Q: The target is integration host factor subunit beta from Candidatus Pelagibacterales, with this sequence: MSNLELIKKLKEKNPNINQSEFKNILDIFFKTISNILKNKNDVEIRGLGRWYCKKLKENFNARNPSTNKLIYKPERIKVRFKSSKKFNKIINE

The starting minibinder is: GEEEEEATKETLKEALKGLESNTEEFSEILEEYEEAEEEDPEEAEKKKKALEKIAAEMGAFVILILSLSGSGGAVELLKSFLSS

Modelled complex:
């Protein structure tokens, strides 16, 4: 889905919201997600899913798949999204 | 009708895939941003702008999904969630 198509569908479904309001909401979304993830917390939207942090362990034996050379992978945090069972039911049924 | 319902489900599936993909990209760039933040302010600023764009796309997908799932006031719901 292109950005133009996404914006068109958003305006179609939310005709009372102008571009300035959309920009403000999306800016708040960015700040909220970034702050929560820096603090290692979850963000959940009921009926849709959850963003969460997954701690990836330090790995001294990881290999670069392109070169097959050993690389050091420090302990790090990855952000993941998991859709809810309720949402999956909506799109599959 | 049936065609409209199937098109809505396809749009929801596309939006979910977009959300998952953007989340992965956000996570990777966030690591790069945290590394640059201490050592390279110009690189950190570039990464921050990339994060803002990706997060804006994530938020747009969320609003679209909530709107299509029959949630009245999807934008107001998201505002309420983000304010708490």
């Amino acid at each position: 889905m292109s950005n133009l198509e996404l914006i068109k569908k958003l305006k179609e479904k939310n005709p009372n919201i102008n571009q300035s309001e959309f920009k403000n909401i999306l800016d708040i979304f960015f700040k909220t997600i970034s702050n929560i993830l820096k603090n290692k917390n979850d963000v959940e939207i009921r009926g849709l899913g959850r963003w969460y942090c997954k701690k990836l362990k330090e790995n001294f034996n990881a290999r670069n798949p392109s070169t097959n050379k050993l690389i050091y992978k420090p302990e790090r945090i990855k952000v993941r999204f998991k859709s809810s069972k309720k949402f999956n039911k909506i799109i599959n049924e | 009708g049936e065609e409209e319902e199937e098109a809505t489900k396809e749009t929801l599936k596309e939006a979910l895939k977009g959300l998952e993909s953007n989340t992965e990209e956000f996570s990777e760039i966030l690591e790069e941003y945290e590394e640059a933040e201490e050592e390279d302010p110009e690189e950190a600023e570039k990464k921050k702008k990339a994060l803002e764009k990706i997060a804006a796309e994530m938020g747009a997908f969320v609003i679209l999904i909530l709107s299509l799932s029959g949630s009245g006031g999807a934008v107001e719901l998201l505002k309420s969630f983000l304010s708490s």

A: All the structures and outcomes here are model predictions, and none has been checked by experiment.

Q: What does Thr11Glu do? Thr11, in the binder's first helix, rests against target Lys9.

A: The prediction is essentially unchanged, so the starting design remains the template. Glu11 forms a salt bridge with that lysine, but the binder gives up some packing on target Leu26 and Phe30, which may offset it.

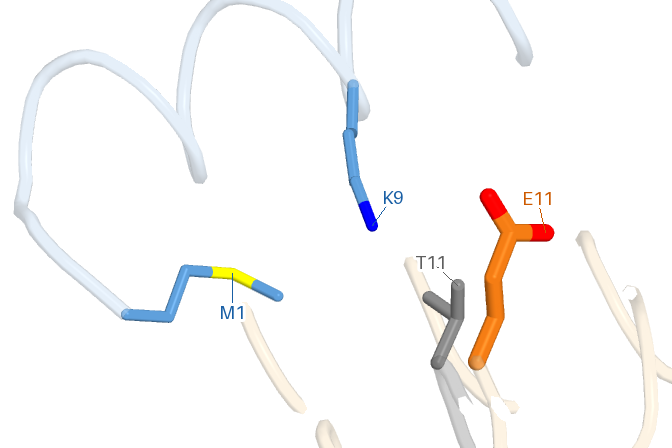
Thr11Glu beside target Met1 and Lys9, with the old side chain gray, the new one orange and the target's residues blue. Here and below, any dashes link polar atoms that lie close in one sampled model; the description keeps to bonds found in a majority of the models.

Q: The next mutant pairs Lys13Arg with Glu57Arg. Lys13, in the first helix, lies on target Ile91, and Glu57, in the second, hydrogen-bonds to target Asn3. How does it fare?

A: It brings a predicted gain and becomes the template. Arg13 keeps the packing on target Ile91 and adds a hydrogen bond to its backbone, while Arg57 only grazes target Asn3 and Leu6. The new bond is a plausible cause, but the two replacements cannot be separated here.

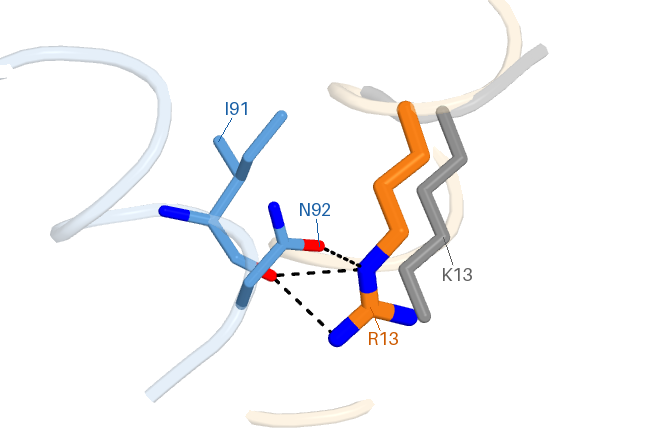
Lys13Arg with target Ile91 and Asn92.

Q: And Phe26Tyr? This first-helix ring sits against target Phe30 and Ile33.

A: There is no real predicted change, and Phe26 stays. The tyrosine hydrogen-bonds to target Ser34 but no longer makes the old hydrophobic contacts, apparently an even trade.

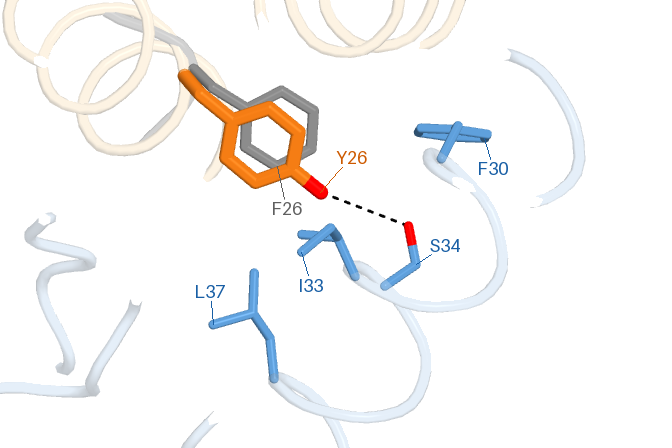
Phe26Tyr among target Phe30, Ile33, Ser34 and Leu37.

Q: What about Gly59Ala with Phe81Glu? Gly59, in the second helix, hardly reaches target Leu26 and Phe29; Phe81, in the third, leans on target Ile45.

A: Together they give a predicted gain, and both enter the template. Ala59 packs against target Phe29, and alanine generally steadies a helix better than glycine. Glu81 still touches target Ile45 and adds a salt bridge to target Arg46. Either replacement, or both, could be responsible.

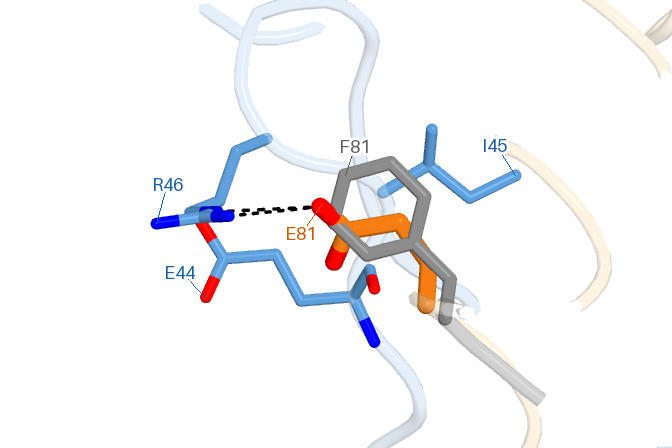
Phe81Glu next to target Glu44, Ile45 and Arg46.

Q: Ala60, in the second helix, touches target Leu6. What happens with Ala60Met?

A: A predicted gain makes this mutant the template. Methionine keeps target Leu6 and reaches on to Ile7, Leu10 and Phe22. Its long, flexible side chain probably fills a hydrophobic hollow that alanine leaves mostly empty.

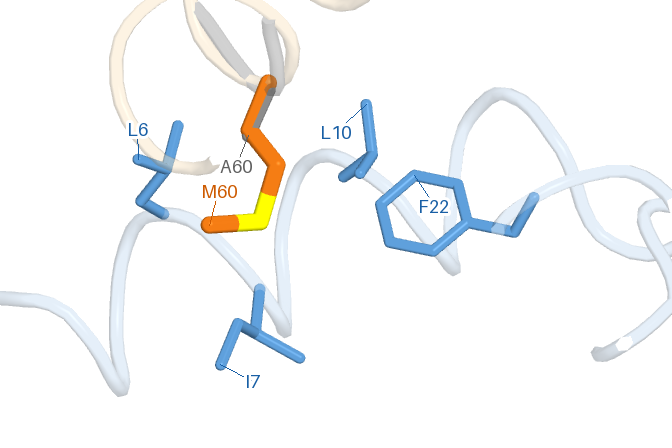
Ala60Met with target Leu6, Ile7, Leu10 and Phe22.

Q: How does Thr11Glu do on this template, where the threonine still rests on target Lys9?

A: Again it is neither a predicted gain nor a loss, and Thr11 is kept. The salt bridge to target Lys9 forms as before, while binder Phe26 again slips off target Phe30. The charge pair seems to offer no net benefit in either background.

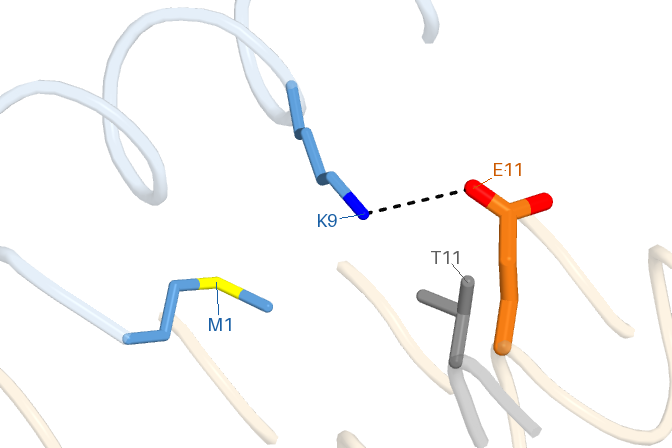
Thr11Glu in the updated template, near target Met1 and Lys9.

Q: Consider Leu66Phe with Glu81Ala. Leu66, in the second helix, just brushes target Ile45, while Glu81 packs on target Ile45 and Arg46 and pairs with the arginine's charge.

A: The result is a predicted loss, so the template stands. Phe66 does settle onto target Ile45, but Ala81 has no lasting contact and binder Val62 loses that isoleucine. The missing salt bridge is a likely cost, though the bulkier ring may contribute.

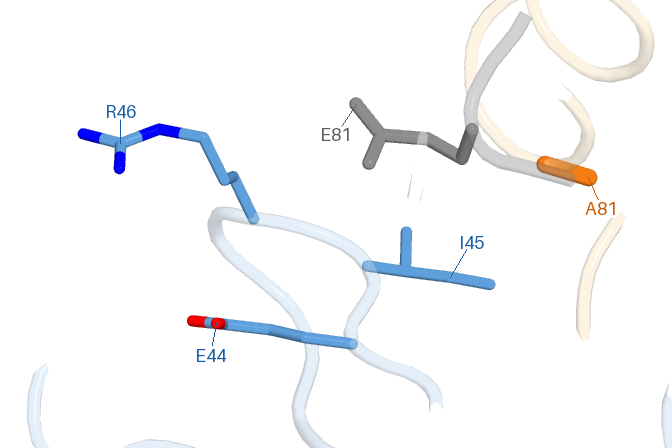
Glu81Ala by target Glu44, Ile45 and Arg46.

Q: What follows from Leu51Val with Leu82Ala? Leu51, in the second helix, meets target Phe30, and Leu82, in the third, covers target Ile28, Phe29 and Thr32.

A: A large predicted loss follows, and both leucines stay. Val51 still reaches target Phe30, whereas Ala82 retains only target Ile28. Uncovering that largely hydrophobic stretch of helix may be the main cost, although valine is also a poorer helix former than leucine.

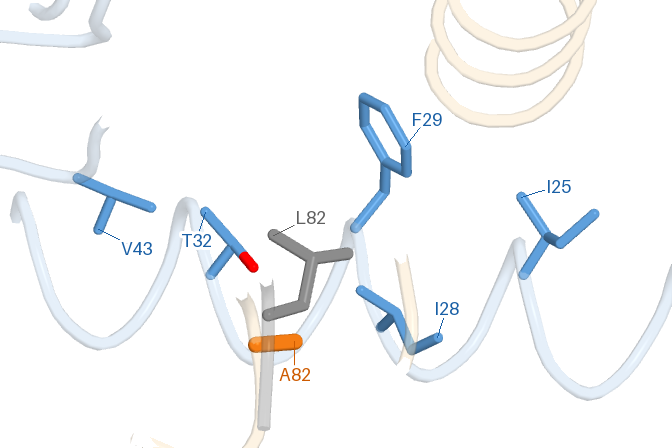
Leu82Ala with target Ile25, Ile28, Phe29, Thr32 and Val43.

Q: And Leu51Glu with Glu81Leu, changing the leucine on target Phe30 and the glutamate on target Ile45 and Arg46?

A: The predicted loss is large, and neither is adopted. Glu51 leaves target Phe30 for a hydrogen bond to target Ser34 and a salt bridge to target Lys38. Leu81 finds no stable partner, and binder Phe26 comes away from target Phe30 and Ile33. The new polar links seemingly cannot repay the lost packing and the lost pairing with target Arg46.

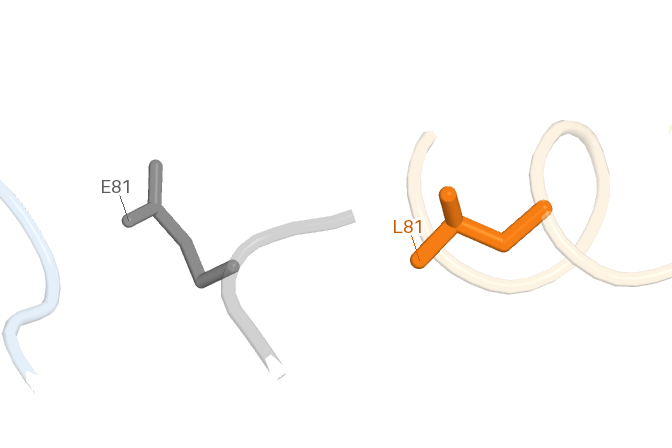
Glu81Leu with the old binder laid onto the new pose, where no target residue is near enough to be drawn.

Q: Another mutant combines Ala59Trp and Val75Trp. Ala59 sits on target Phe29, and Val75, in the third helix, on target Ile17 and Ile25. What is the outcome?

A: It is a large predicted loss, leaving the template as it is. Trp59 spreads over target Phe22, Ile25, Leu26 and Phe29, and Trp75 adds target Phe22 to the valine's partners. Yet binder Leu78 loses target Ile25, and Glu81 loses target Ile45. Such big rings may crowd the site and displace the third helix, so touching more residues need not mean fitting better.

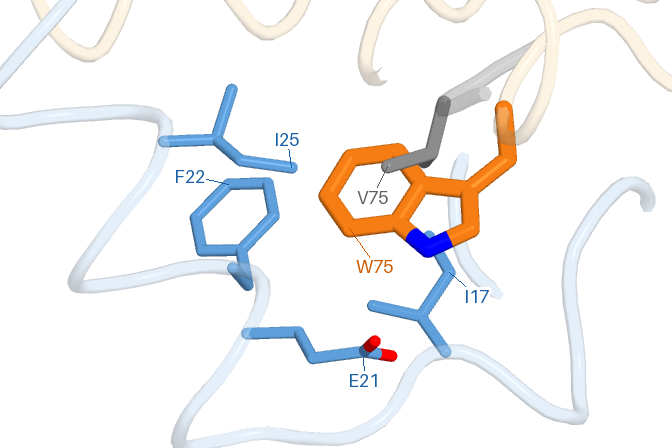
Val75Trp among target Ile17, Glu21, Phe22 and Ile25.

Q: What of Leu16Gly with Leu30Tyr, both in the first helix? Leu16 nestles against target Phe81, Ser83 and Phe87, and Leu30 against target Leu37.

A: This pair shows a large predicted loss and is dropped. Tyr30 keeps target Leu37, but Gly16 scarcely touches even target Phe87, and binder Leu19 loses target Trp51. Glycine probably leaves a gap beside the aromatic rings and loosens the helix, though the tyrosine's share is unknown.

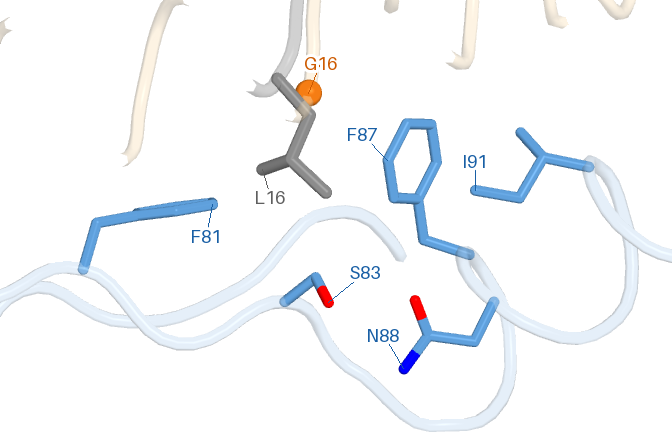
Leu16Gly with target Phe81, Ser83, Phe87, Asn88 and Ile91.

Q: How do Thr11Val and Ala55Met fare? Thr11 lies on target Lys9, and Ala55, in the second helix, on target Phe30.

A: They amount to a predicted loss, so neither is carried forward. Val11 keeps the lysine contact, and Met55 reaches target Phe29 as well as Phe30. Meanwhile binder Phe26 loses target Phe30 and Ser34, and binder Leu19 loses target Trp51. The methionine may be pushing its neighbors aside, but the valine could also matter.

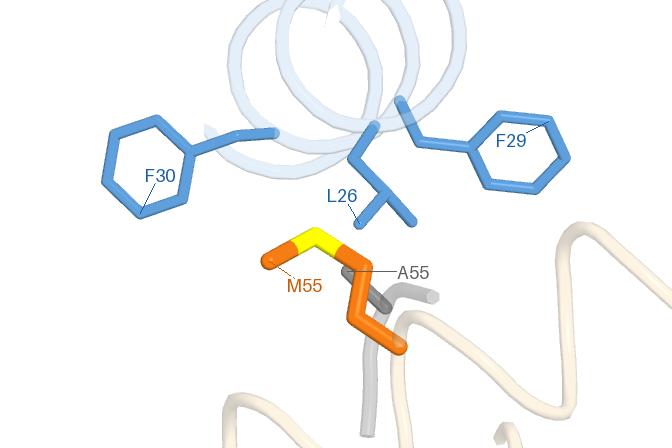
Ala55Met beside target Leu26, Phe29 and Phe30.

Q: Met60 contacts target Leu6, Ile7, Leu10 and Phe22. What does Met60Ile do?

A: Isoleucine gives a predicted loss, and Met60 remains. Ile60 holds target Leu6, Leu10 and Phe22 but misses Ile7. Since methionine also beats alanine, this hollow appears to reward reach and flexibility, which a shorter, branched side chain supplies less well.

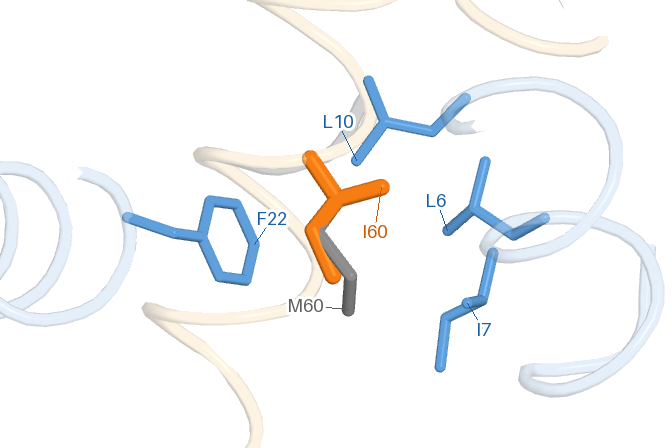
Met60Ile with target Leu6, Ile7, Leu10 and Phe22.

Q: Now take Ala74Val with Glu81Ala. Ala74, in the third helix, skims target Asn14, and Glu81 has its contacts with target Ile45 and Arg46.

A: The mutant comes out as a predicted loss and is set aside. Val74 still only skims the asparagine, while Ala81 merely grazes target Glu44 and Ile45. Binder Val62 and Leu78 also lose that isoleucine. Suspicion again falls on removing Glu81, although this replacement is not isolated.

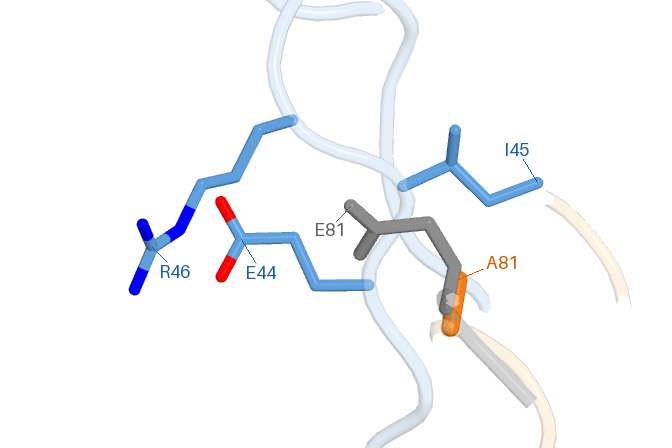
Glu81Ala, from the mutant with Ala74Val, near target Glu44, Ile45 and Arg46.

Q: What about Glu28Asp with Arg57Phe? Glu28, in the first helix, forms a salt bridge with target Lys78, and Arg57 now rests on target Asn3.

A: The prediction holds about level, as does the template. Asp28 preserves the salt bridge and Phe57 lies on the same asparagine, so each seems able to do its predecessor's job.

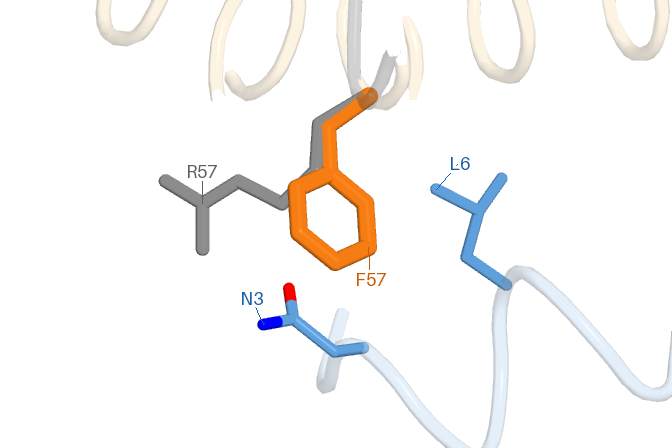
Arg57Phe with target Asn3 and Leu6.

Q: And Arg57Gln alone, at that same contact with target Asn3?

A: No clear predicted gain or loss appears, and Arg57 is retained. Gln57 makes only glancing contact with target Asn3 and Leu6, so a positive charge here looks unnecessary. The earlier gain may owe more to Arg13, or to removing Glu57.

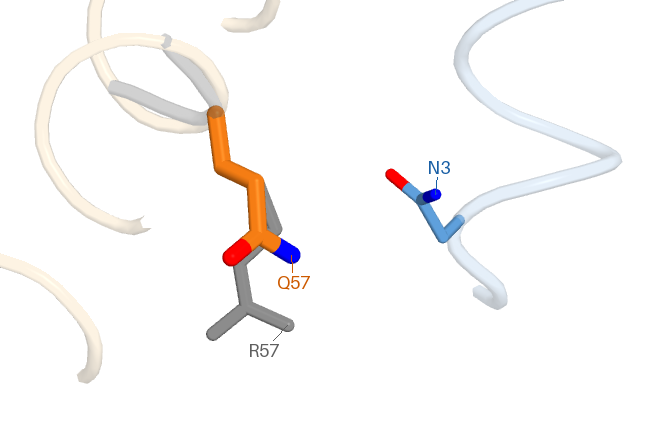
Arg57Gln beside target Asn3.

Q: What happens with Leu12Tyr and Glu81Lys? Leu12, in the first helix, packs against target Phe87 and Ile91, and Glu81 pairs with target Arg46.

A: The template is kept, because this is a large predicted loss. Lys81 puts a positive charge next to target Arg46, probably turning attraction into repulsion. Tyr12 keeps target Phe87 but shifts from Ile91 to Ile90, and binder Leu16 loses target Phe81, so both replacements may hurt.

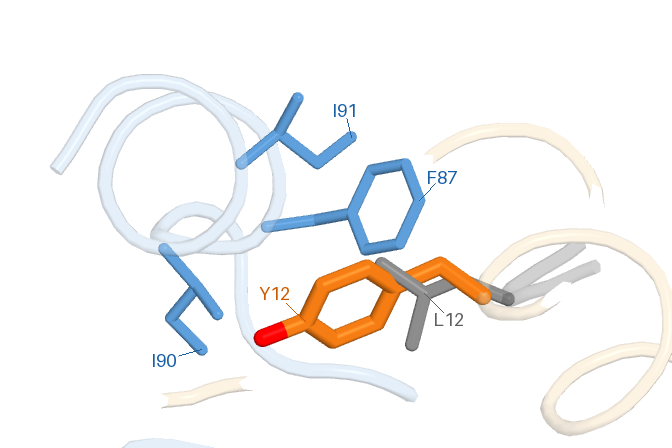
Leu12Tyr with target Phe87, Ile90 and Ile91.

Q: How about Glu28Asn, at the salt bridge to target Lys78?

A: The predicted effect is negligible, and Glu28 stays. Asn28 hydrogen-bonds to the same lysine, suggesting that a polar partner is enough there, charged or not.

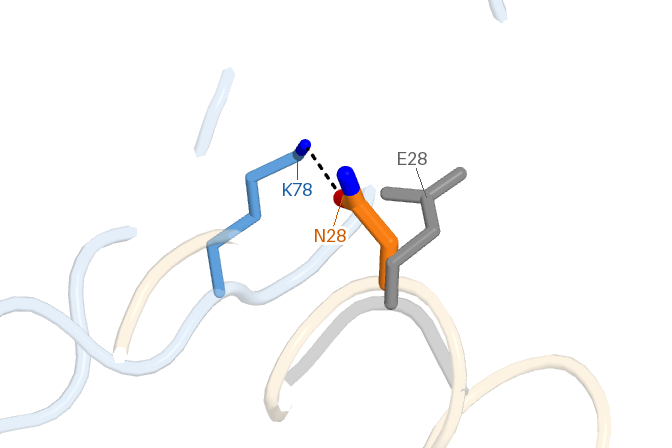
Glu28Asn next to target Lys78.

Q: Which design is best overall?

A: The template carrying Lys13Arg, Glu57Arg, Gly59Ala, Ala60Met and Phe81Glu. It represents a large predicted gain over the start, and its interface is modelled with confidence.

Its sequence is: GEEEEEATKETLREALKGLESNTEEFSEILEEYEEAEEEDPEEAEKKKKALEKIAARMAMFVILILSLSGSGGAVELLKSELSS

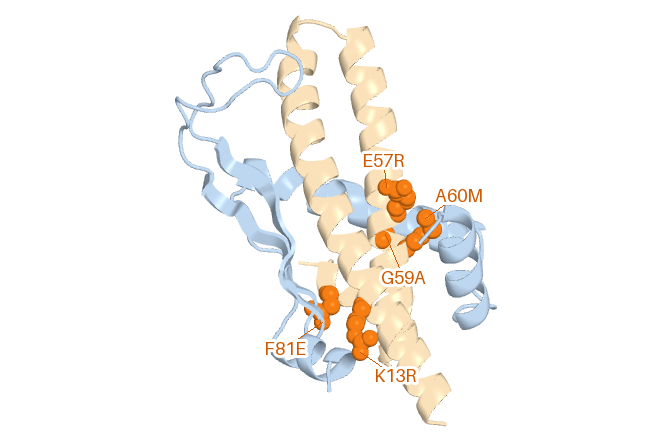
The whole final complex, with the target pale blue, the binder pale orange and the side chains that differ from the start shown as orange spheres.

Q: What does this target want from a binder?

A: The predictions favor well-fitted hydrophobic packing. The clearest case is a long, flexible methionine at binder position 60, against target Leu6, Ile7, Leu10 and Phe22. Evidence from paired replacements supports leucines at 12 and 16 by target Phe87, at 51 on target Phe30 and at 82 on target Ile28, Phe29 and Thr32, along with compact side chains at 55, 59 and 75.

Among polar contacts, the predictions favor Glu81 facing target Arg46 and Arg13 reaching the backbone of target Ile91, though neither is varied alone. Binder positions 11, 28 and 57 look tolerant, and 26 accepts phenylalanine or tyrosine. The predictions argue against shrinking the anchoring leucines, crowding compact sites with tryptophan, giving up packing on target Phe30 for a salt bridge, and placing a positive charge beside target Arg46.